User: What chemical problem does this site on small ribosomal subunit protein eS6 from Halosegnis pose for an 80-residue minibinder?

The target: MADFQIVVGDPSDGMTYQLEIDGQDANRFIGRSLGDEVDGEAIGLSGATLELTGGSDTAGRPMRSDVRGPNTESILVTGGTGYNPERDGERRRVTVRGAEVSDETRQINVKVTGDDTDVAAVLGDEESDDE

The starting binder: RRRVRAVPPVDLSSPELLERLYREAAAAERGDRAAERRLREFLRRHPAASSPLGNYIIDHPPEEAGVDVERQFAVLARLQ

Modelled complex:
């Protein structure tokens, strides 16, 4: 069963909200990649759209938009060690997570896009009213 | 079912902030428990920082720390 932490950014005021979702709501994110959009209904924001901006897997590996698919890949990174500039041996390999959400994903970062939805009114305490 | 939490805004695009968090993660990886507690508390209050910090670690590993990036990911996974 997928169980994600969704971290929602509201660009209009810079506020951030955290949800934990599972079940059918979480399944709406499976198969989507960084840069894709998900209907805001998945987190109670009917009429809004969420853009996936980042995330990480259960081992802490960040998701990278330049790595397609849900699998991990080894990428070369320049280490920034600087002191020995004549050697390319300063590069190293880092295993990162691909851009596609899967059941190995732990956290997904989204931003609300393209409307006037009052995110604070909906996500601040809105879902606790019935509980 | 869901926990919703409004958190105070911080500038997660700030290289200065990300560098400070990175130094905390590096210290935590080396066993500094006070640094780990500070980082844990920060990430608890600002969960959006975890992904940008992870990408910062990939792109800016500090030479002086002698830090293993994959071990820093493990620190972040423990703290999520």
């Amino acid at each position: 069963m997928a169980d994600f932490q969704i971290v929602v950014g509201d660009p209009s005021d810079g506020m951030t909200y955290q949800l934990e979702i599972d079940g059918q709501d979480a399944n709406r994110f499976i198969g989507r990649s960084l840069g894709d959009e998900v209907d805001g209904e998945a987190i109670g924001l009917s009429g809004a759209t969420l853009e996936l901006t980042g995330g990480s897997d259960t081992a802490g590996r960040p998701m990278r938009s330049d790595v397609r698919g849900p699998n991990t890949e080894s990428i070369l990174v320049t280490g920034g060690t600087g002191y020995n500039p004549e050697r390319d041996g300063e590069r190293r390999r880092v295993t990162v997570r691909g851009a596609e959400v899967s059941d190995e994903t732990r956290q997904i970062n989204v931003k609300v896009t393209g409307d006037d939805t009052d995110v604070a009114a909906v996500l601040g305490d809105e879902e606790s009213d019935d509980e | 079912r869901r926990r919703v939490r409004a958190v105070p805004p911080v500038d997660l695009s700030s290289p200065e902030l990300l560098e400070r968090l990175y130094r905390e993660a590096a210290a935590a990886e080396r066993g500094d428990r006070a640094a780990e507690r500070r980082l844990r508390e920060f990430l608890r209050r600002h969960p959006a920082a975890s992904s940008p910090l992870g990408n910062y670690i990939i792109d800016h590993p500090p030479e002086e720390a002698g830090v293993d990036v994959e071990r820093q990911f493990a620190v972040l996974a423990r703290l999520q």

Model: The binder must satisfy an exposed strand edge with hydrogen bonds while covering a neighboring patch of valine, proline and glycine. It starts with a short strand beside target Thr16 to Gln18, and its third and fourth helices over target Pro62 and Val94. All structures and binding outcomes here are computed from models, not measured.

User: Is binding gained or reduced with valine 7 to tyrosine, proline 9 to methionine and asparagine 55 to leucine?

Model: Gained, by a large predicted margin, so this becomes the parent. Proline touched target Gly14; Met9 also reaches Gly9, Asp10 and Met15, and supplies the backbone NH that proline lacks, bonding to Gly14. Leu55 settles against target Pro62, which asparagine only grazed. Tyr7 keeps the backbone bond to target Thr16. The credit cannot be divided.

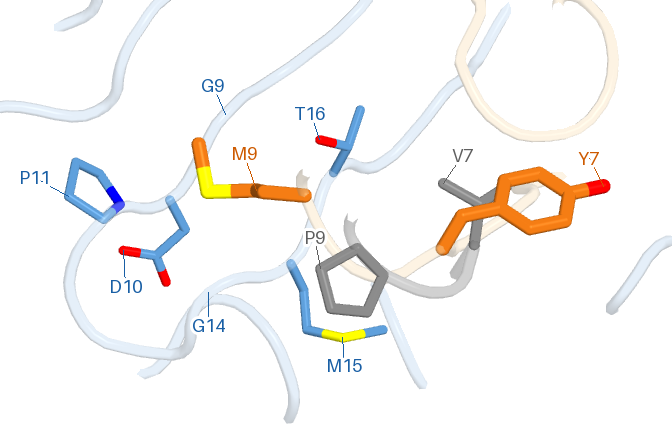
Proline 9 to methionine and valine 7 to tyrosine near target Gly14 to Thr16, with old side chains gray, new ones orange and the target blue. Throughout, dashed lines are the polar contacts of just the one model drawn; the text goes by what most predictions agree on, which may be fewer bonds.

User: Do arginine 2 to alanine, alanine 6 to leucine, isoleucine 58 to leucine and glutamate 63 to arginine cost us any binding?

Model: Yes, binding is predicted to drop. Ala2 forfeits the salt bridge to target Glu126, and Leu58 trades target Val77 for Arg64. Leu6's added contact with target Met15 apparently cannot compensate.

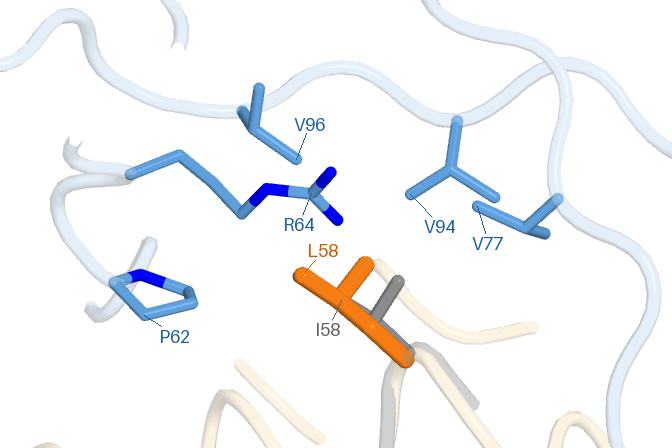
Isoleucine 58 to leucine among target Pro62, Val77 and Val94.

User: Do valine 4 to tyrosine, aspartate 59 to glutamine, proline 62 to serine and phenylalanine 73 to tryptophan undermine what the parent does well?

Model: Yes, in the prediction they do. Tyr4 gains contacts near the target's tail, but Trp73 leaves target Gly60 and Val94, and binder Ile58 loses target Pro62 and Val96. The larger ring may fit this patch poorly.

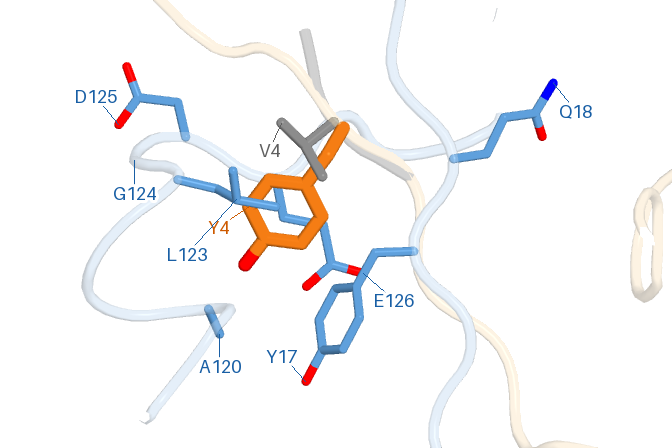
Valine 4 to tyrosine beside target Tyr17 and Leu123.

User: I need to match the parent. Do proline 8 to glycine, proline 47 to serine, alanine 48 to threonine and leucine 55 to lysine clear that bar?

Model: No, the variant is predicted to fall far short, with no reliable placement on the target. Pro47 had rested against target Val7 and Gln18, and Leu55 against target Pro62. Making both polar may weaken that packing.

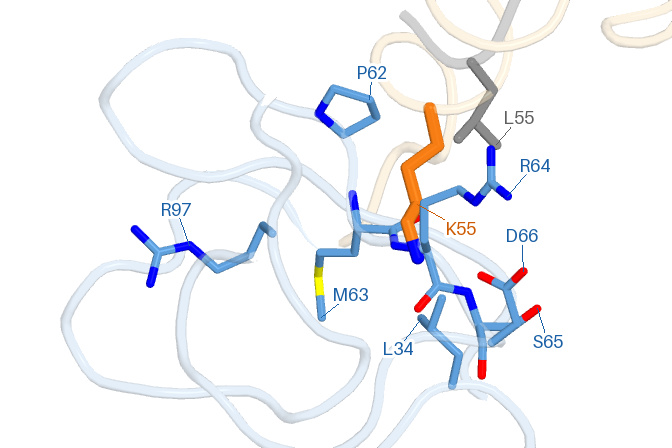
Leucine 55 to lysine near target Pro62 and Arg64, with the variant overlaid on the parent's pose.

User: Do serine 51 to aspartate, aspartate 59 to glutamate and glutamate 63 to glycine compromise recognition?

Model: Yes, modeled recognition suffers. Asp51 retains serine's bond to the target Gly55 backbone, but binder Ala48 loses its bond to target Asn109. A carboxylate may be awkward so close to the target's backbone.

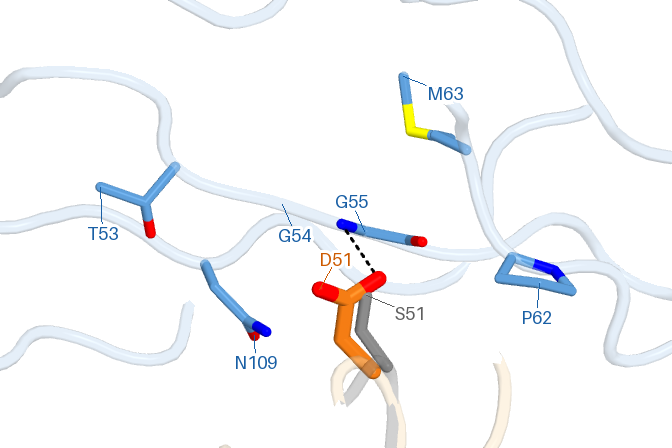
Serine 51 to aspartate beside target Gly54 and Gly55.

User: After arginine 3 to asparagine, arginine 5 to histidine, serine 51 to glutamine and glycine 54 to proline, how well does it bind?

Model: Much less well, by prediction. Gln51 bonds to target Met63 instead of Gly55. Pro54 presses against target Pro62 but may distort its own helix, and binder Ile58 and Phe73 both shed contacts.

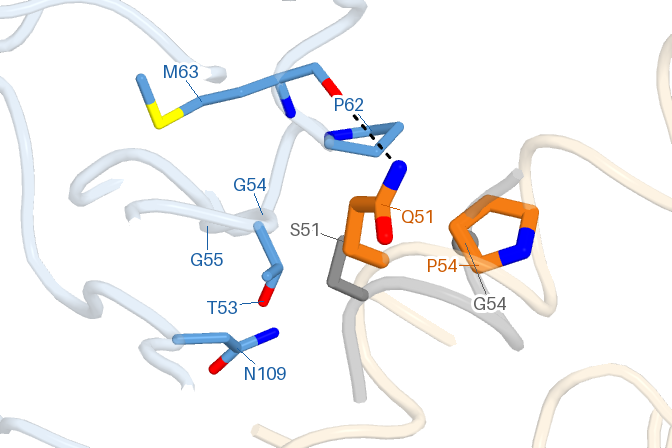
Serine 51 to glutamine and glycine 54 to proline near target Gly55 and Pro62.

User: Is binding gained or reduced with tyrosine 56 to phenylalanine, aspartate 59 to serine, proline 61 to glycine and phenylalanine 73 to leucine?

Model: Reduced, as modeled. Phe73 covered target Gly60, Arg61, Pro62 and Val94; leucine keeps only Pro62, suggesting that a broad ring suits this surface. Binder Gly61 also gives up proline's bond to target Gly82.

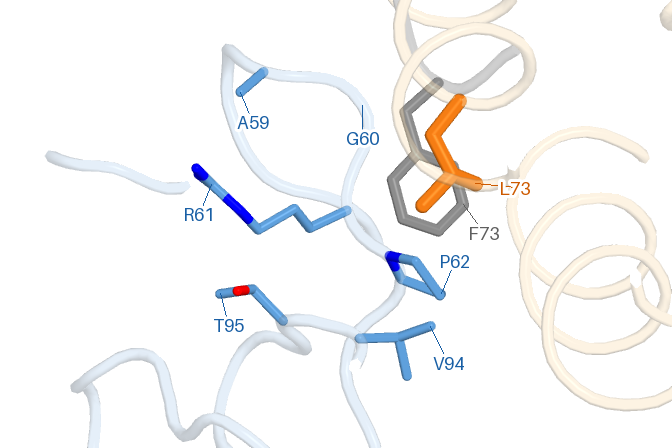
Phenylalanine 73 to leucine over target Gly60 to Pro62 and Val94.

User: Is there a cost to tyrosine 7 to phenylalanine, proline 61 to tyrosine, proline 62 to glycine and glutamate 63 to glycine?

Model: No, predicted binding improves, and this is the new parent. Gly63 forms backbone bonds with target Gly79 and Gly80, and Tyr61 lies against target Gly82. Binder His60 gains a bond to target Thr81, and Asp59 a salt bridge to target Arg64. Phe7 preserves the strand pairing. Gly63 made no such bonds earlier, so replacing the neighboring prolines may be what lets the loop fit.

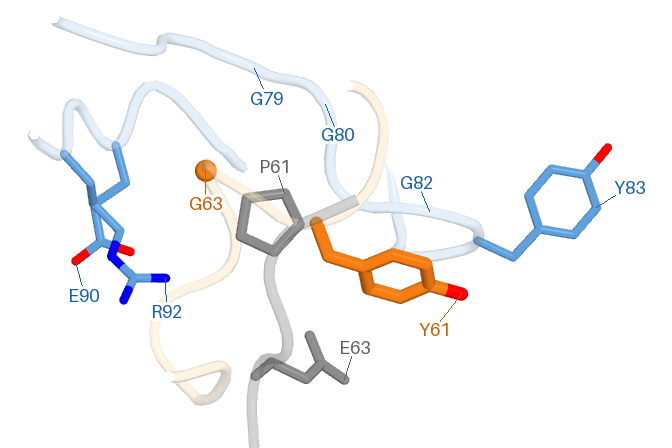
Glutamate 63 to glycine and proline 61 to tyrosine near target Gly79, Gly80 and Gly82, with the old binder overlaid on the new pose.

User: Do serine 50 to lysine, glutamate 64 to aspartate and phenylalanine 73 to tyrosine undermine the parent?

Model: No, the variant is expected to keep pace, and the parent stays. Tyr73 still covers target Gly60 to Pro62, exchanging Val94 for a bond to the Thr95 backbone. Asp64 adds a salt bridge to target Arg87, without net benefit.

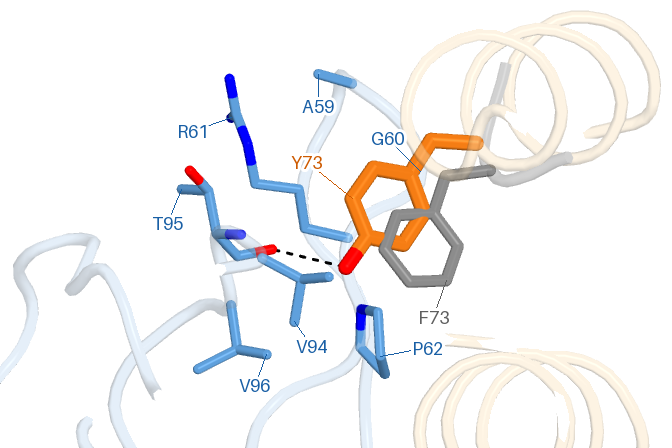
Phenylalanine 73 to tyrosine near target Pro62 and Thr95.

User: Do proline 8 to arginine, alanine 48 to glutamine and aspartate 59 to glutamine meet the parent's standard?

Model: Yes, they match it in the prediction, without replacing it. Arg8 still touches target Met15, and Gln48 adds contact with target Val7 and Thr16. The salt bridge to target Arg64 disappears, so it seems dispensable.

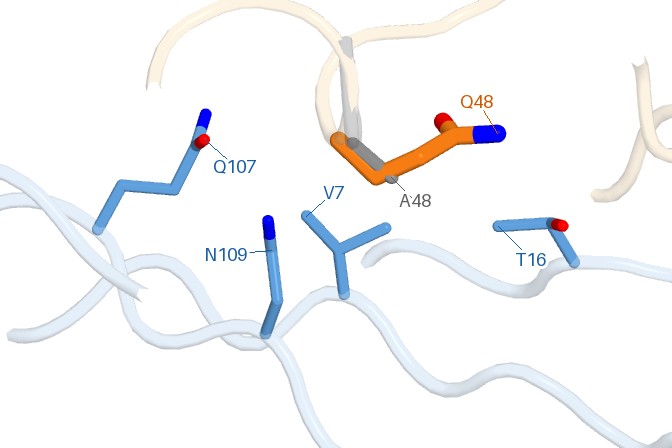
Alanine 48 to glutamine near target Val7, Thr16 and Asn109.

User: Is recognition compromised by valine 4 to methionine, alanine 48 to serine and alanine 65 to phenylalanine?

Model: Yes, it is predicted to weaken. Met4 abandons valine's hydrophobic partners, target Tyr17 and Leu123, for Gln18 and Leu19. Phe65 meets the charged target Glu86, and binder Gly63 loses its bond to target Gly79.

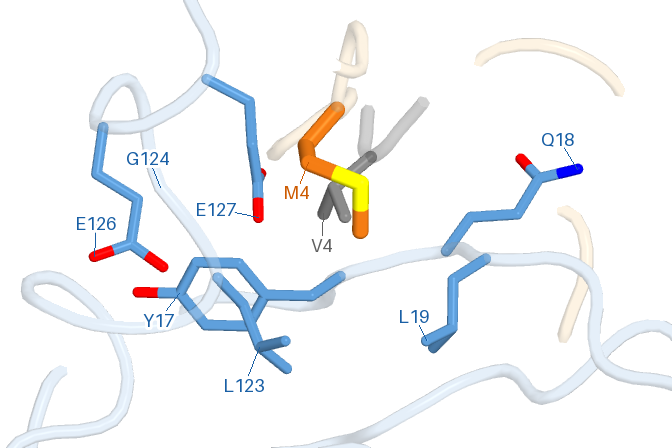
Valine 4 to methionine near target Tyr17, Leu19 and Leu123.

User: How well does it bind after arginine 5 to histidine, phenylalanine 7 to leucine and proline 47 to leucine?

Model: Probably far less well, as the model finds no dependable pose. Arg5 and Phe7 paired with the target through backbone atoms, which the replacements retain. That casts suspicion on losing Pro47, though nothing isolates it.

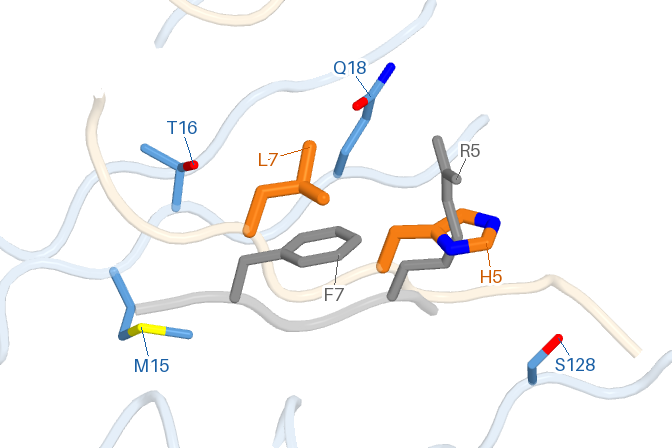
Arginine 5 to histidine and phenylalanine 7 to leucine beside target Thr16 and Gln18.

User: Is binding gained or reduced with arginine 3 to histidine, arginine 5 to threonine and histidine 60 to tyrosine?

Model: Neither; predicted binding is unchanged, and the parent stands. Thr5 reproduces arginine's bonds to target Gln18, so charge seems unnecessary there. Tyr60 trades the bond to target Thr81 for packing against Tyr83.

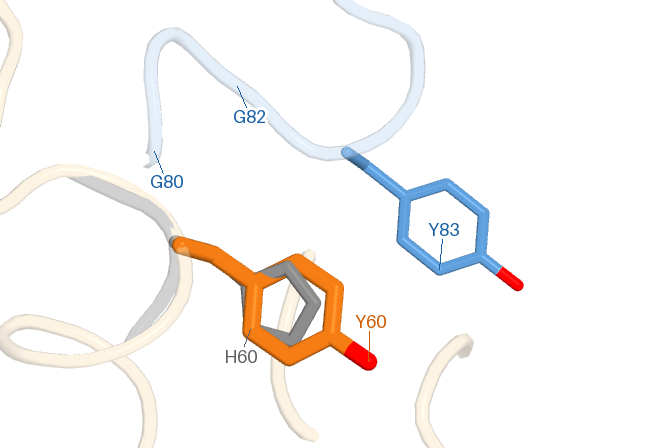
Histidine 60 to tyrosine beside target Gly82 and Tyr83.

User: Do phenylalanine 7 to tyrosine, alanine 48 to serine and glycine 54 to methionine cost us anything?

Model: Yes, a large loss is predicted. Tyr7 and Ser48 keep their backbone bonds. Met54 pushes against target Gly60 and Pro62, while binder Leu55 and Met9 lose contacts. A side chain where glycine had none may prop the helix away.

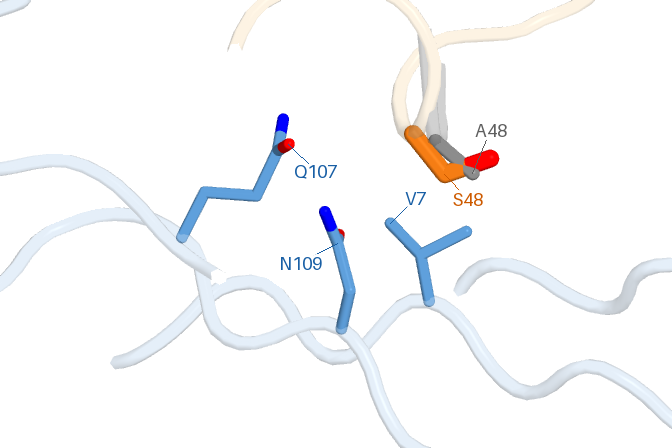
Alanine 48 to serine near target Val7 and Asn109.

User: Do aspartate 59 to serine, glutamate 64 to alanine and glutamate 70 to glutamine undermine the parent's strengths?

Model: No, modeled binding holds, and the parent remains. Ala64 and Gln70 preserve bonds to target Arg92 and Thr95, respectively. The salt bridge to target Arg64 and some loop bonds vanish, and the contacts do not explain why this is tolerated.

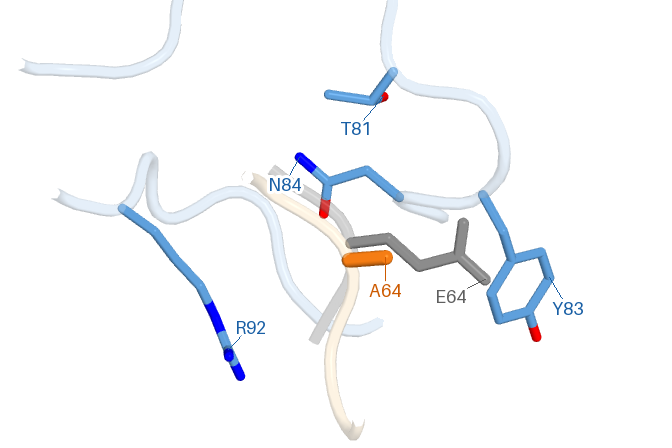
Glutamate 64 to alanine near target Thr81 and Arg92.

User: Is a variant with alanine 48 to glutamate, serine 51 to aspartate and leucine 55 to alanine at least as good?

Model: No, it is expected to fall short. Ala55 loses leucine's hold on target Pro62 and Arg64, probably being too short. Glu48 bonds to target Thr16 instead of Asn109, while Asp51 keeps the bond to target Gly55.

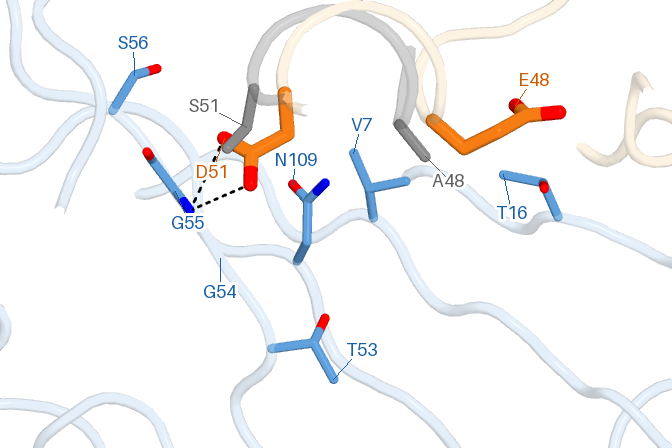
Serine 51 to aspartate and alanine 48 to glutamate near target Gly55, Thr16 and Asn109.

User: Do proline 8 to lysine, glycine 54 to glutamine and phenylalanine 73 to glutamine compromise recognition?

Model: Yes, predicted recognition declines. Gln73 only skims the patch the ring covered, and Lys8 loosens from target Met15. Gln54 bonds to target Gly60, but binder Ile58 loses target Pro62, again suggesting crowding.

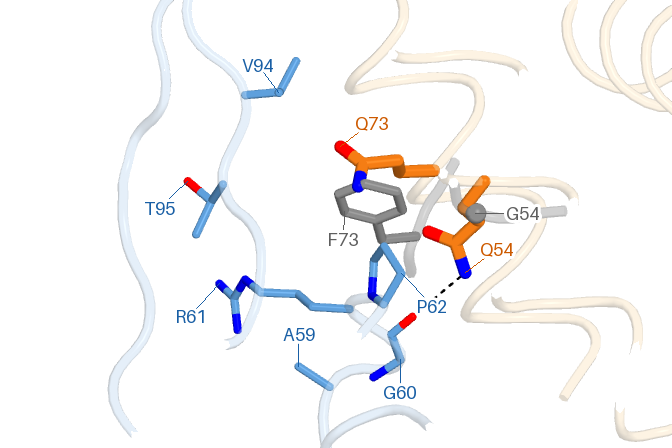
Phenylalanine 73 to glutamine and glycine 54 to glutamine around target Gly60 and Pro62.

User: After proline 47 to tyrosine, glutamate 64 to histidine and alanine 77 to methionine, how does it bind?

Model: Probably much less well; no convincing complex is modeled. Larger residues replace Pro47, against target Val7, and Ala77, against target Ala59. Either close fit might be spoiled.

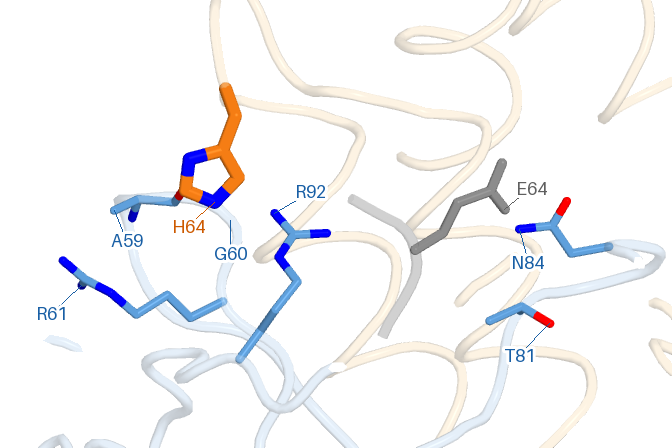
Glutamate 64 to histidine near target Thr81 and Arg92, with the variant overlaid on the parent's pose.

User: Is binding gained or reduced with valine 4 to isoleucine, alanine 48 to leucine, leucine 55 to isoleucine and phenylalanine 73 to glutamine?

Model: Sharply reduced in the prediction, with no trustworthy pose. Leu55 and Phe73 both covered target Pro62, so changing them together may destabilize that patch, though the other mutations could contribute.

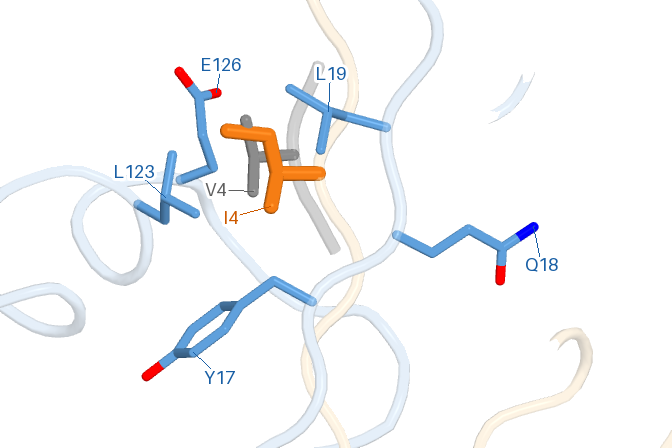
Valine 4 to isoleucine near target Tyr17 and Leu123.

User: Which design is best overall, and what does this target want?

Model: The parent from step eight, confidently modeled and predicted to bind far better than the start. It carries Phe7, Met9, Leu55, Tyr61, Gly62 and Gly63.

Its sequence: RRRVRAFPMVDLSSPELLERLYREAAAAERGDRAAERRLREFLRRHPAASSPLGLYIIDHYGGEAGVDVERQFAVLARLQ

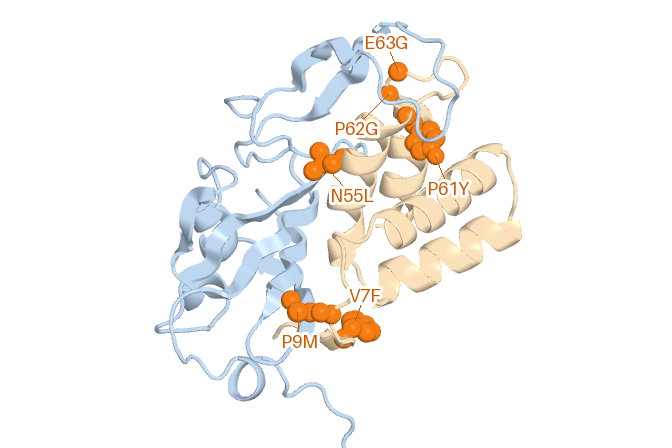
The whole final complex, with the target pale blue, the binder pale orange and side chains that differ from the start as orange spheres.

The predictions favor a binder strand paired with target Gly14 to Gln18, flanked by Val4 against target Tyr17 and Leu123 and by Met9 with its backbone NH. Over target Pro62 and Val94, they favor hydrophobic Leu55 and Ile58, with phenylalanine or tyrosine at binder position 73. They also favor compact binder residues Pro47, Ser51 and Gly54, and a flexible loop through Gly62 and Gly63 that meets the target's backbone at Gly79 and Gly80.

Charge at binder positions 5, 59 and 64 appears optional. The changes to avoid are replacing Pro47, enlarging positions 4, 51 or 54, shortening or charging Leu55, and removing the ring at 73. Since the mutations came in groups, each of these preferences remains an inference.